The binder covers a patch of a bacterial ATPase where loops, strand faces and parts of helices meet, presenting a mix of charged, polar and hydrophobic side chains.

Target sequence: MNKIRQDFHIRASKETVFRALTDPILIEQWSESRAIMDSKIGTRFSLFNGYIIGQNIEIGLNEKIVQNWRARNWRQDSTVSMHLVKTAGGTKVELKQDGIPDAEYVSIQQGWNKFYLGKLQRYFGEARHL

Starting antibody Fv: VH: QVQLVQSGAEVKKPGSSVKVSCKASGYTFTDDVIHWVRQAPGQGLEWMGWILPSDGRTQYNEKFKGRVTITADKSTSTAYMELSSLRSEDTAVYYCARQEGTIWYWGQGTTVTVSS VL: DIQMTQSPSSLSASVGDRVTITCKASQNIWPFVAWYQQKPGKAPKSLISSANYLLSGVPSRFSGSGSGTDFTLTISSLQPEDFATYFCQQNLGLKMTFGQGTKVEIK

Predicted starting complex, target first:
Amino acid sequence: MNKIRQDFHIRASKETVFRALTDPILIEQWSESRAIMDSKIGTRFSLFNGYIIGQNIEIGLNEKIVQNWRARNWRQDSTVSMHLVKTAGGTKVELKQDGIPDAEYVSIQQGWNKFYLGKLQRYFGEARHL
Amino acid sequence: QVQLVQSGAEVKKPGSSVKVSCKASGYTFTDDVIHWVRQAPGQGLEWMGWILPSDGRTQYNEKFKGRVTITADKSTSTAYMELSSLRSEDTAVYYCARQEGTIWYWGQGTTVTVSS
Amino acid sequence: DIQMTQSPSSLSASVGDRVTITCKASQNIWPFVAWYQQKPGKAPKSLISSANYLLSGVPSRFSGSGSGTDFTLTISSLQPEDFATYFCQQNLGLKMTFGQGTKVEIK
């Protein structure tokens, strides 16, 4: 099993970033993919047209999101945590993911950068959303 | 066992409408998207649209926008596709499909024939 | 809309042959590609999701590969039951697109 530890720097407030990660209409806007999401503990979610599925297990409003999280039809969930930290230029998202199948590690790391938090970072970097 | 059972074959005249049903069982109907896909005789697969039954969100292929309506009835676990202003080129097999994660589970298909 | 161009449109092969079917997307969509098998008069059946993820119950002679815009379905040793039409499908955006299909026929 592999793990990811990576920071993303998003040019928006913690409140805006939290909404962008939990409001399915906003997720569809920046990801350009179907999202099923709720910011309530225990709710199931689906992202990127079902490529990612899971369950919200811990939610701190504007502070953190912790999820059971699997890509495709993995046999086991990984655990994803995203902590939101205010910075001078916006928000740092501290990503931690544990329990990634070794064969999936490269594709998941690339996906975080290309489709998920990296795309969210570019979304706010290309337009003024302040 | 997951099952998607579609309504029977239909013969329609040009200018009329058809409504195909897709009854789901063996899973929680509101959890997963239902797609509609058609296949004209000897042709490939053509995606028509999807619905998320939990909140009613839809997306449509622009080719059919204005003529196609996809709905779901949560109380009967049934999705519907209605195609209006039928033409002979709408003659096809119409499939519904449940998407669980990245995997599609297909109904048996409904043949719609449009002829004068 | 994302276009999926599949080639060849048909091919003839013998039992035991290695068969390769390709699909090109109009933009980078990796890994959001699926492959389906369809036999005459039947609904399509899922084979591969997410470019290279072999679905449960699908024989190991089937494999998917590719990156960026170029994707391949391979059958390492064709069997009699594999004569069918194969479709690629993109599922990146909010709207889905299929390739036109590849008919695999017995030589």

Structures and binding outcomes here are all computed, with nothing tested by experiment. H: and L: mark the antibody's heavy and light chains, each numbered sequentially, and unprefixed residues belong to the target. Each step is compared with the baseline, the best design so far.

## Step 1

L:N91 in CDR-L3 hydrogen-bonds through its backbone to N49. What does N to S at position 91 do?

Prediction: Binding is about the same. Serine keeps the bond, which needs no particular side chain.

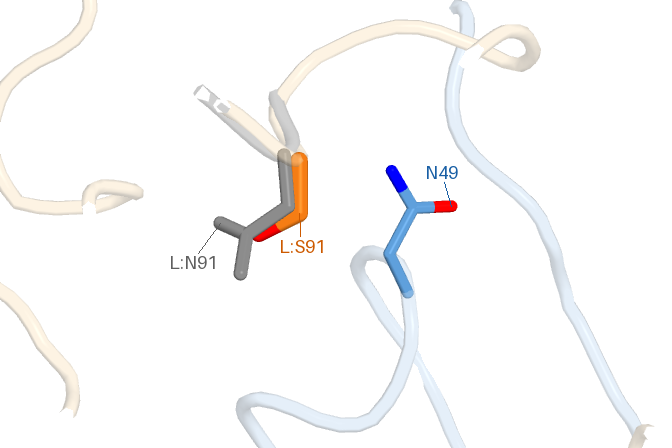
N to S at L:91 beside N49, with the old side chain gray, the new one orange and target residues blue. Dashes in these pictures mark polar contacts in a single prediction; the text counts only contacts that most of the models share.

## Step 2

H:R57 in CDR-H2 forms a salt bridge with E28 and hydrogen-bonds to the A35 backbone. H:G101 grazes N49, G50 and I53, while L:S49 brushes R72 and L:Y53 rests against it. What follows from R to N at H:57, G to D at H:101, S to G at L:49 and Y to F at L:53 together?

Prediction: The variant is predicted to bind far more weakly and has no reliable placement. Losing the salt bridge may contribute, but this step isolates no mutation.

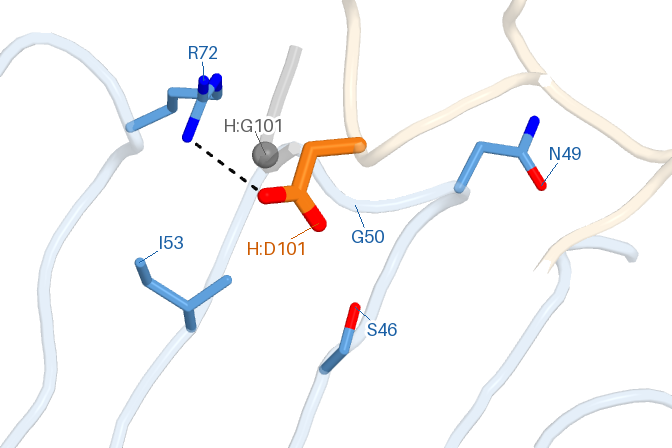
G to D at H:101, with S46, N49, G50, I53 and R72.

## Step 3

H:E100 grazes N73, H:I103 leans on N73, L:Y53 meets R72, and L:L94 covers S33 and R34. How does the design fare with E to Y at H:100, I to H at H:103, Y to L at L:53 and L to R at L:94?

Prediction: It is expected to bind far more weakly, and its position is uncertain. Arginine near R34 could be repelled, though any of the mutations might be responsible.

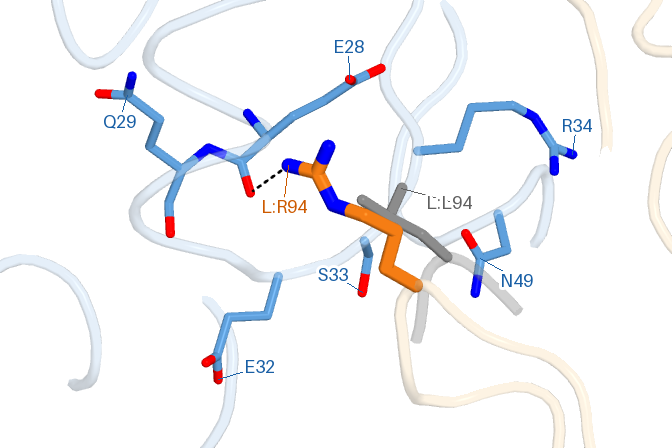
L to R at L:94, with nearby residues including E28, E32, S33 and R34.

## Step 4

H:G101 in CDR-H3 only skims N49, G50 and I53. What about G to Q at position 101?

Prediction: This design is predicted to bind more tightly and becomes the baseline. Glutamine lies against I53, probably filling space that glycine leaves empty.

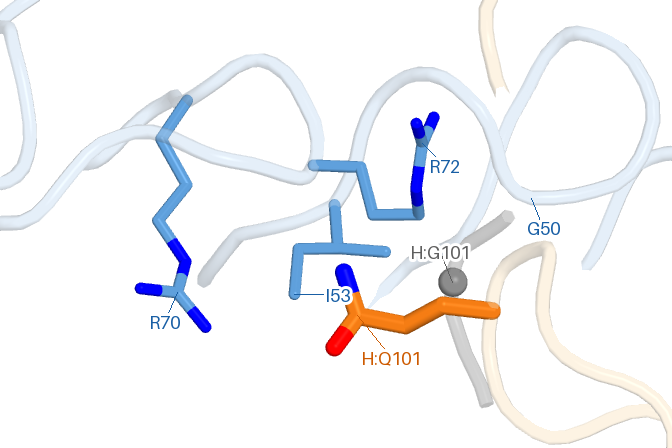
G to Q at H:101, with G50, I53, R70 and R72.

## Step 5

H:R57 now touches I25 as well as bonding to E28 and A35. What is the effect of R to F at position 57?

Prediction: Far weaker binding is predicted, with no dependable pose. Phenylalanine offers bulk but neither charge nor side-chain hydrogen bonds, which likely explains the loss.

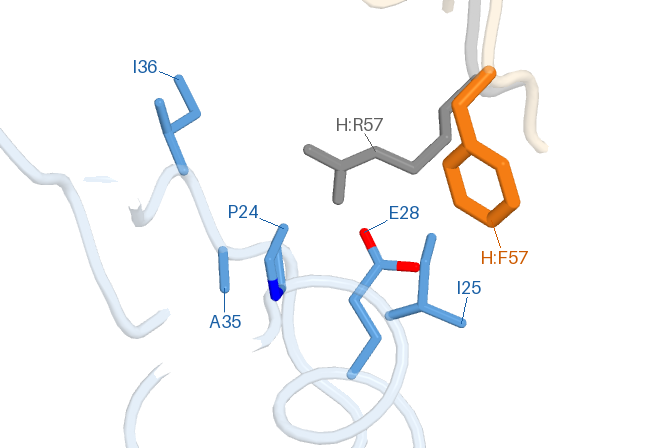
R to F at H:57, overlaid on the baseline pose, with P24, I25, E28, A35 and I36.

## Step 6

L:L94 in CDR-L3 nestles against E28, E32, S33 and R34, and shares a backbone-to-backbone hydrogen bond with E32. How does L to A at position 94 compare?

Prediction: The mutant is predicted to bind more weakly. The backbone bond survives but the packing disappears, suggesting that leucine's reach matters.

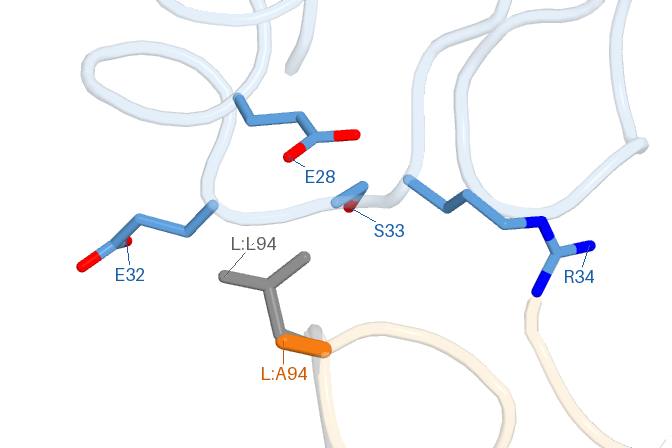
L to A at L:94, with E28, E32, S33 and R34.

## Step 7

H:R57 contacts I25, E28 and A35. What happens with R to N at position 57 alone?

Prediction: The model has it binding far more weakly and cannot place it reliably. Asparagine is polar but short and neutral, so the site appears to need arginine's length, its charge or both. This mutation could by itself account for step 2.

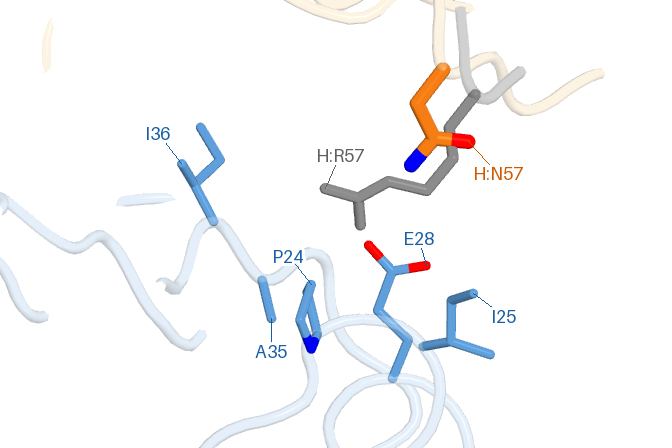
R to N at H:57, with P24, I25, E28, A35 and I36.

## Step 8

In CDR-H1, H:T30 has no stable contact and H:D31 grazes I36. H:L52 sits against I36, and H:Q99 hydrogen-bonds to R34 and the N49 backbone. What comes of T to I at H:30, D to L at H:31, L to I at H:52 and Q to D at H:99?

Prediction: Together they are predicted to bind more tightly, and all four enter the baseline. H:I30 brushes I36, H:L31 spreads over I36, R44, F45 and S46, and H:I52 meets R34 and I36. H:D99 forms a salt bridge with R34 but lacks the bond to N49.

Elsewhere, H:T102 gains contact with G50, while L:N28 loses K114, L:S50 loses Y51 and L:L92 loses F115. Added hydrophobic burial and charge pairing plausibly outweigh these losses, but no single mutation can be credited.

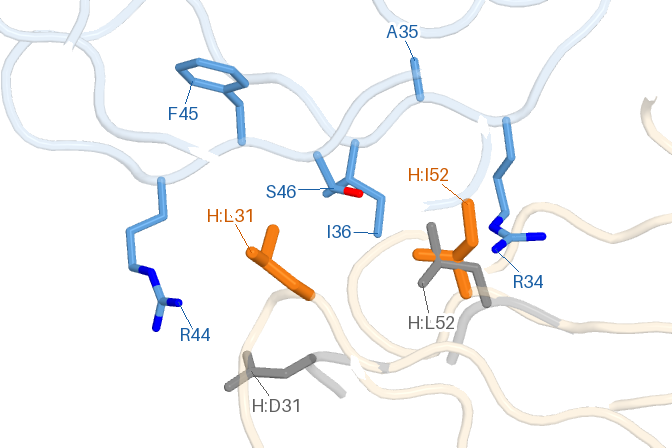
D to L at H:31 and L to I at H:52, with R34, A35, I36, R44, F45 and S46.

## Step 9

L:M96 in CDR-L3 lightly touches R34 and N49. What does M to Y at position 96 bring?

Prediction: Expected binding is essentially unchanged, so the baseline stays. Tyrosine hydrogen-bonds to R34, and L:L94 gains contact there too. R34 may already be well served by H:D99.

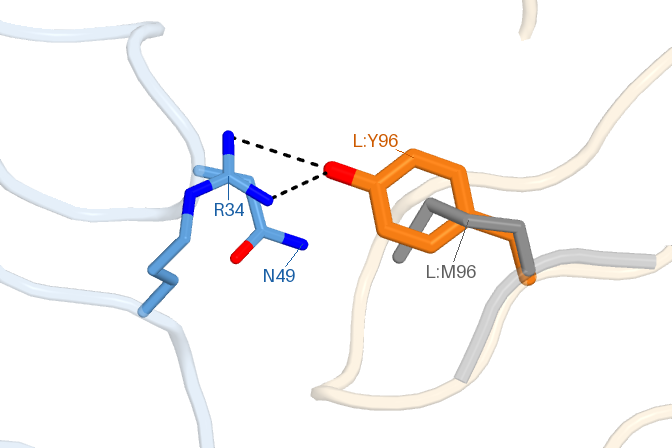
M to Y at L:96, with R34 and N49.

## Step 10

Framework residue L:S49 brushes R72. How does S to H at position 49 fare?

Prediction: It binds about as well, and serine stays. Histidine rests on R72 and hydrogen-bonds to N73. New hydrogen bonds also join the H:E100 backbone to R72 and L:Y53 to E104, and L:S50 regains Y51. These added contacts do not explain the flat result.

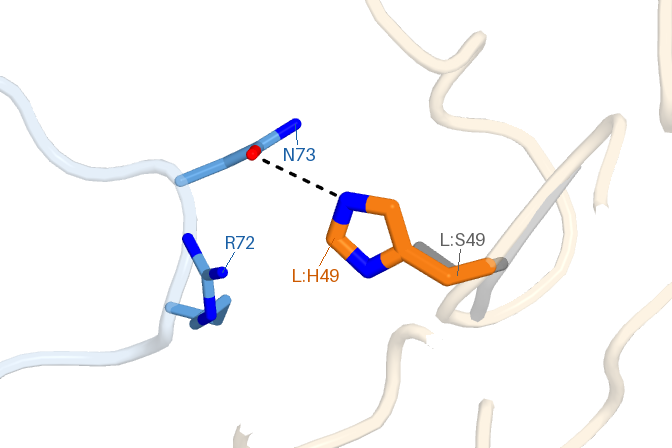
S to H at L:49, with R72 and N73.

## Step 11

H:I52 in CDR-H2 lies against R34 and I36. What follows from I to V at position 52?

Prediction: Modelled binding holds level, and isoleucine is retained. Valine keeps both contacts, although H:L31 loses S46. A smaller branched side chain seems sufficient.

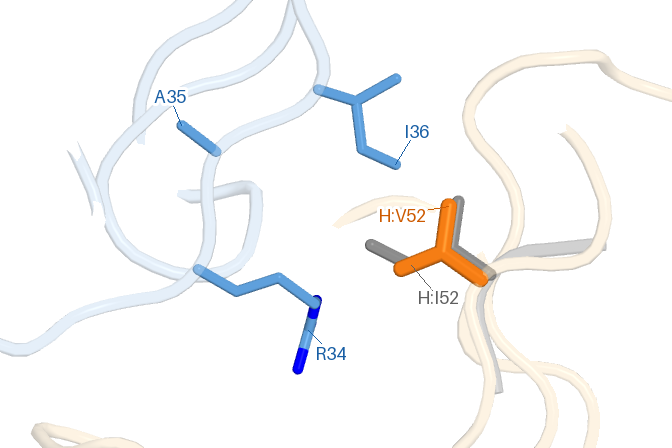
I to V at H:52, with R34, A35 and I36.

## Step 12

H:D32 has no lasting contact, H:R57 now touches P24 alongside E28 and A35, L:S49 grazes R72, and the L:L92 backbone bonds to N49. What results from D to V at H:32, R to W at H:57, S to E at L:49 and L to S at L:92?

Prediction: The combination is predicted to bind far more weakly, without a trustworthy pose. Removing the arginine is the likely cause given steps 5 and 7, though the other mutations may contribute.

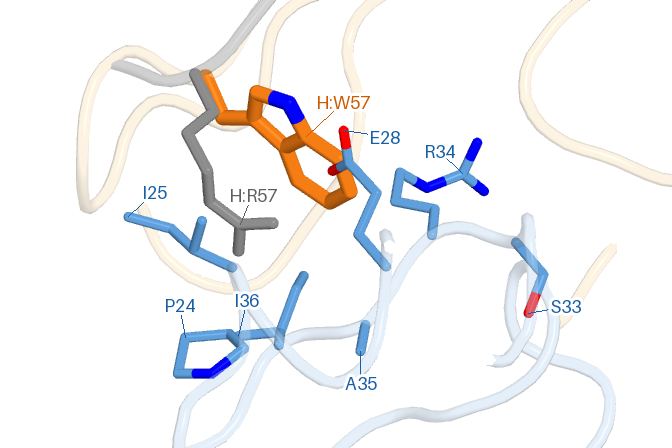
R to W at H:57, overlaid on the baseline pose, with residues including P24, E28 and A35.

## Step 13

L:P31 in CDR-L1 hydrogen-bonds through its backbone to Y51. What about P to I at position 31?

Prediction: Binding stays comparable, and proline remains. Isoleucine only skims Y51, but L:W30 and L:L92 reach F115 and the H:E100 backbone bonds to R72, perhaps compensating.

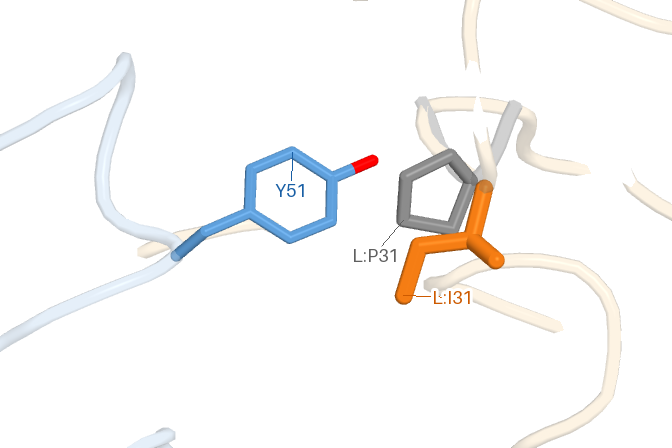
P to I at L:31, with Y51.

## Step 14

H:I30 just reaches I36. What is the effect of I to L at position 30?

Prediction: No clear change in binding is computed, so the baseline stands. Leucine also grazes I36, while H:L31 loses S46. This edge position seems indifferent between the two isomers.

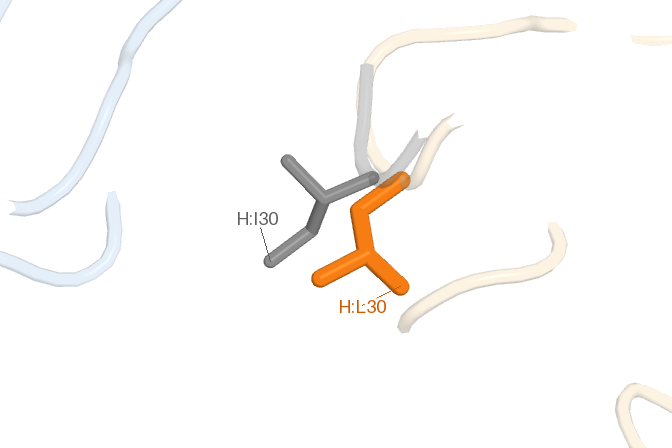
I to L at H:30, with no target residue close enough to draw.

## Step 15

H:F29 in CDR-H1 makes faint contact with R44. How does F to Y at position 29 compare?

Prediction: The two bind similarly, and phenylalanine is kept. Tyrosine holds no persistent target contact, but there was probably little to lose.

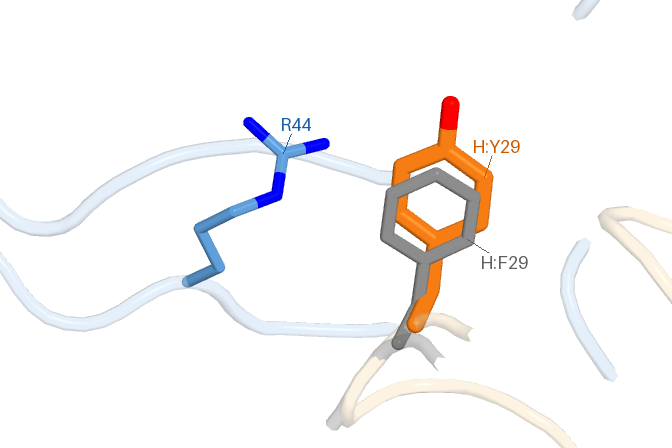
F to Y at H:29, with R44.

## Step 16

H:I30 grazes I36, H:D99 pairs with R34, H:Q101 rests on I53, and the L:G93 backbone bonds to N49. What happens with I to N at H:30, D to N at H:99, Q to T at H:101 and G to D at L:93?

Prediction: This variant is expected to bind far more weakly and cannot be positioned with confidence. Neutralizing H:99, shortening H:101 or crowding the loop at L:93 could each contribute.

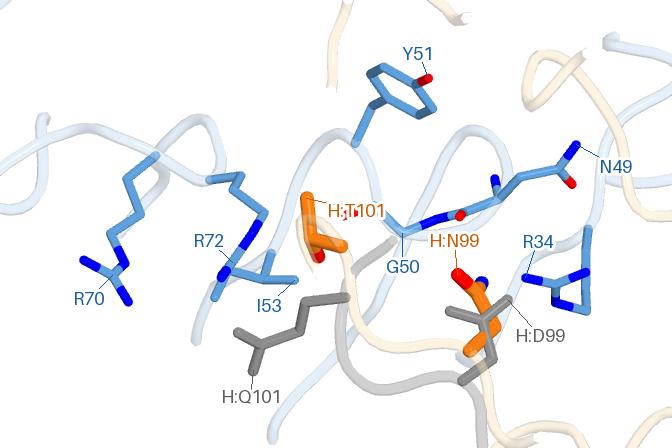
Q to T at H:101 and D to N at H:99, overlaid on the baseline pose, with residues including R34, N49 and I53.

## Step 17

L:S49 sits at the fringe of R72. What does S to I at position 49 do?

Prediction: Binding is much the same, and the baseline holds. Isoleucine still only brushes R72, while the H:E100 backbone bonds to R72 and L:L92 meets F115. With histidine also making little difference, the position appears fairly tolerant.

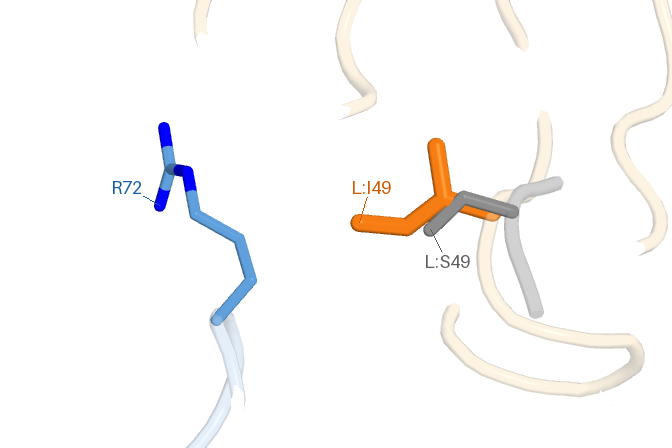
S to I at L:49, with R72.

## The design and its target

The best design is that of step 8, predicted to bind far more tightly than the start. It carries H:I30, H:L31, H:I52, H:D99 and H:Q101, with the light chain unchanged.

Final sequences: VH: QVQLVQSGAEVKKPGSSVKVSCKASGYTFILDVIHWVRQAPGQGLEWMGWIIPSDGRTQYNEKFKGRVTITADKSTSTAYMELSSLRSEDTAVYYCARDEQTIWYWGQGTTVTVSS VL: DIQMTQSPSSLSASVGDRVTITCKASQNIWPFVAWYQQKPGKAPKSLISSANYLLSGVPSRFSGSGSGTDFTLTISSLQPEDFATYFCQQNLGLKMTFGQGTKVEIK

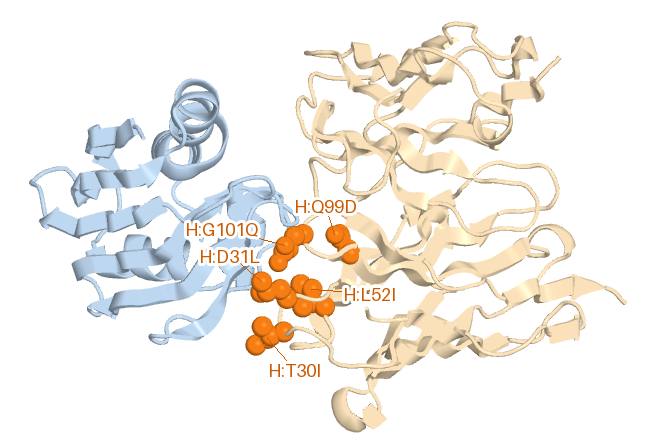
The final complex, with the target pale blue, the binder pale orange and side chains that differ from the start as orange spheres.

The predictions favor arginine at H:57 to engage E28 and the A35 backbone, leucine over alanine at L:94 beside E32 and S33, and glutamine over glycine at H:101 against I53. As a group, they also favor hydrophobic side chains at H:30, H:31 and H:52 around I36, with aspartate at H:99 opposite R34.

In the modelled interface, H:V33 and H:W50 also flank R34, aromatic L:F32 meets F48, Y51 and F115, and the backbone of L:91 to L:93 holds N49. These contacts are sensible to preserve, though mostly untested individually.

Above all, the predictions argue against neutral replacements at H:57 and against trimming L:94 to alanine. Extra hydrogen bonds from L:49 or L:96 bring no clear predicted gain.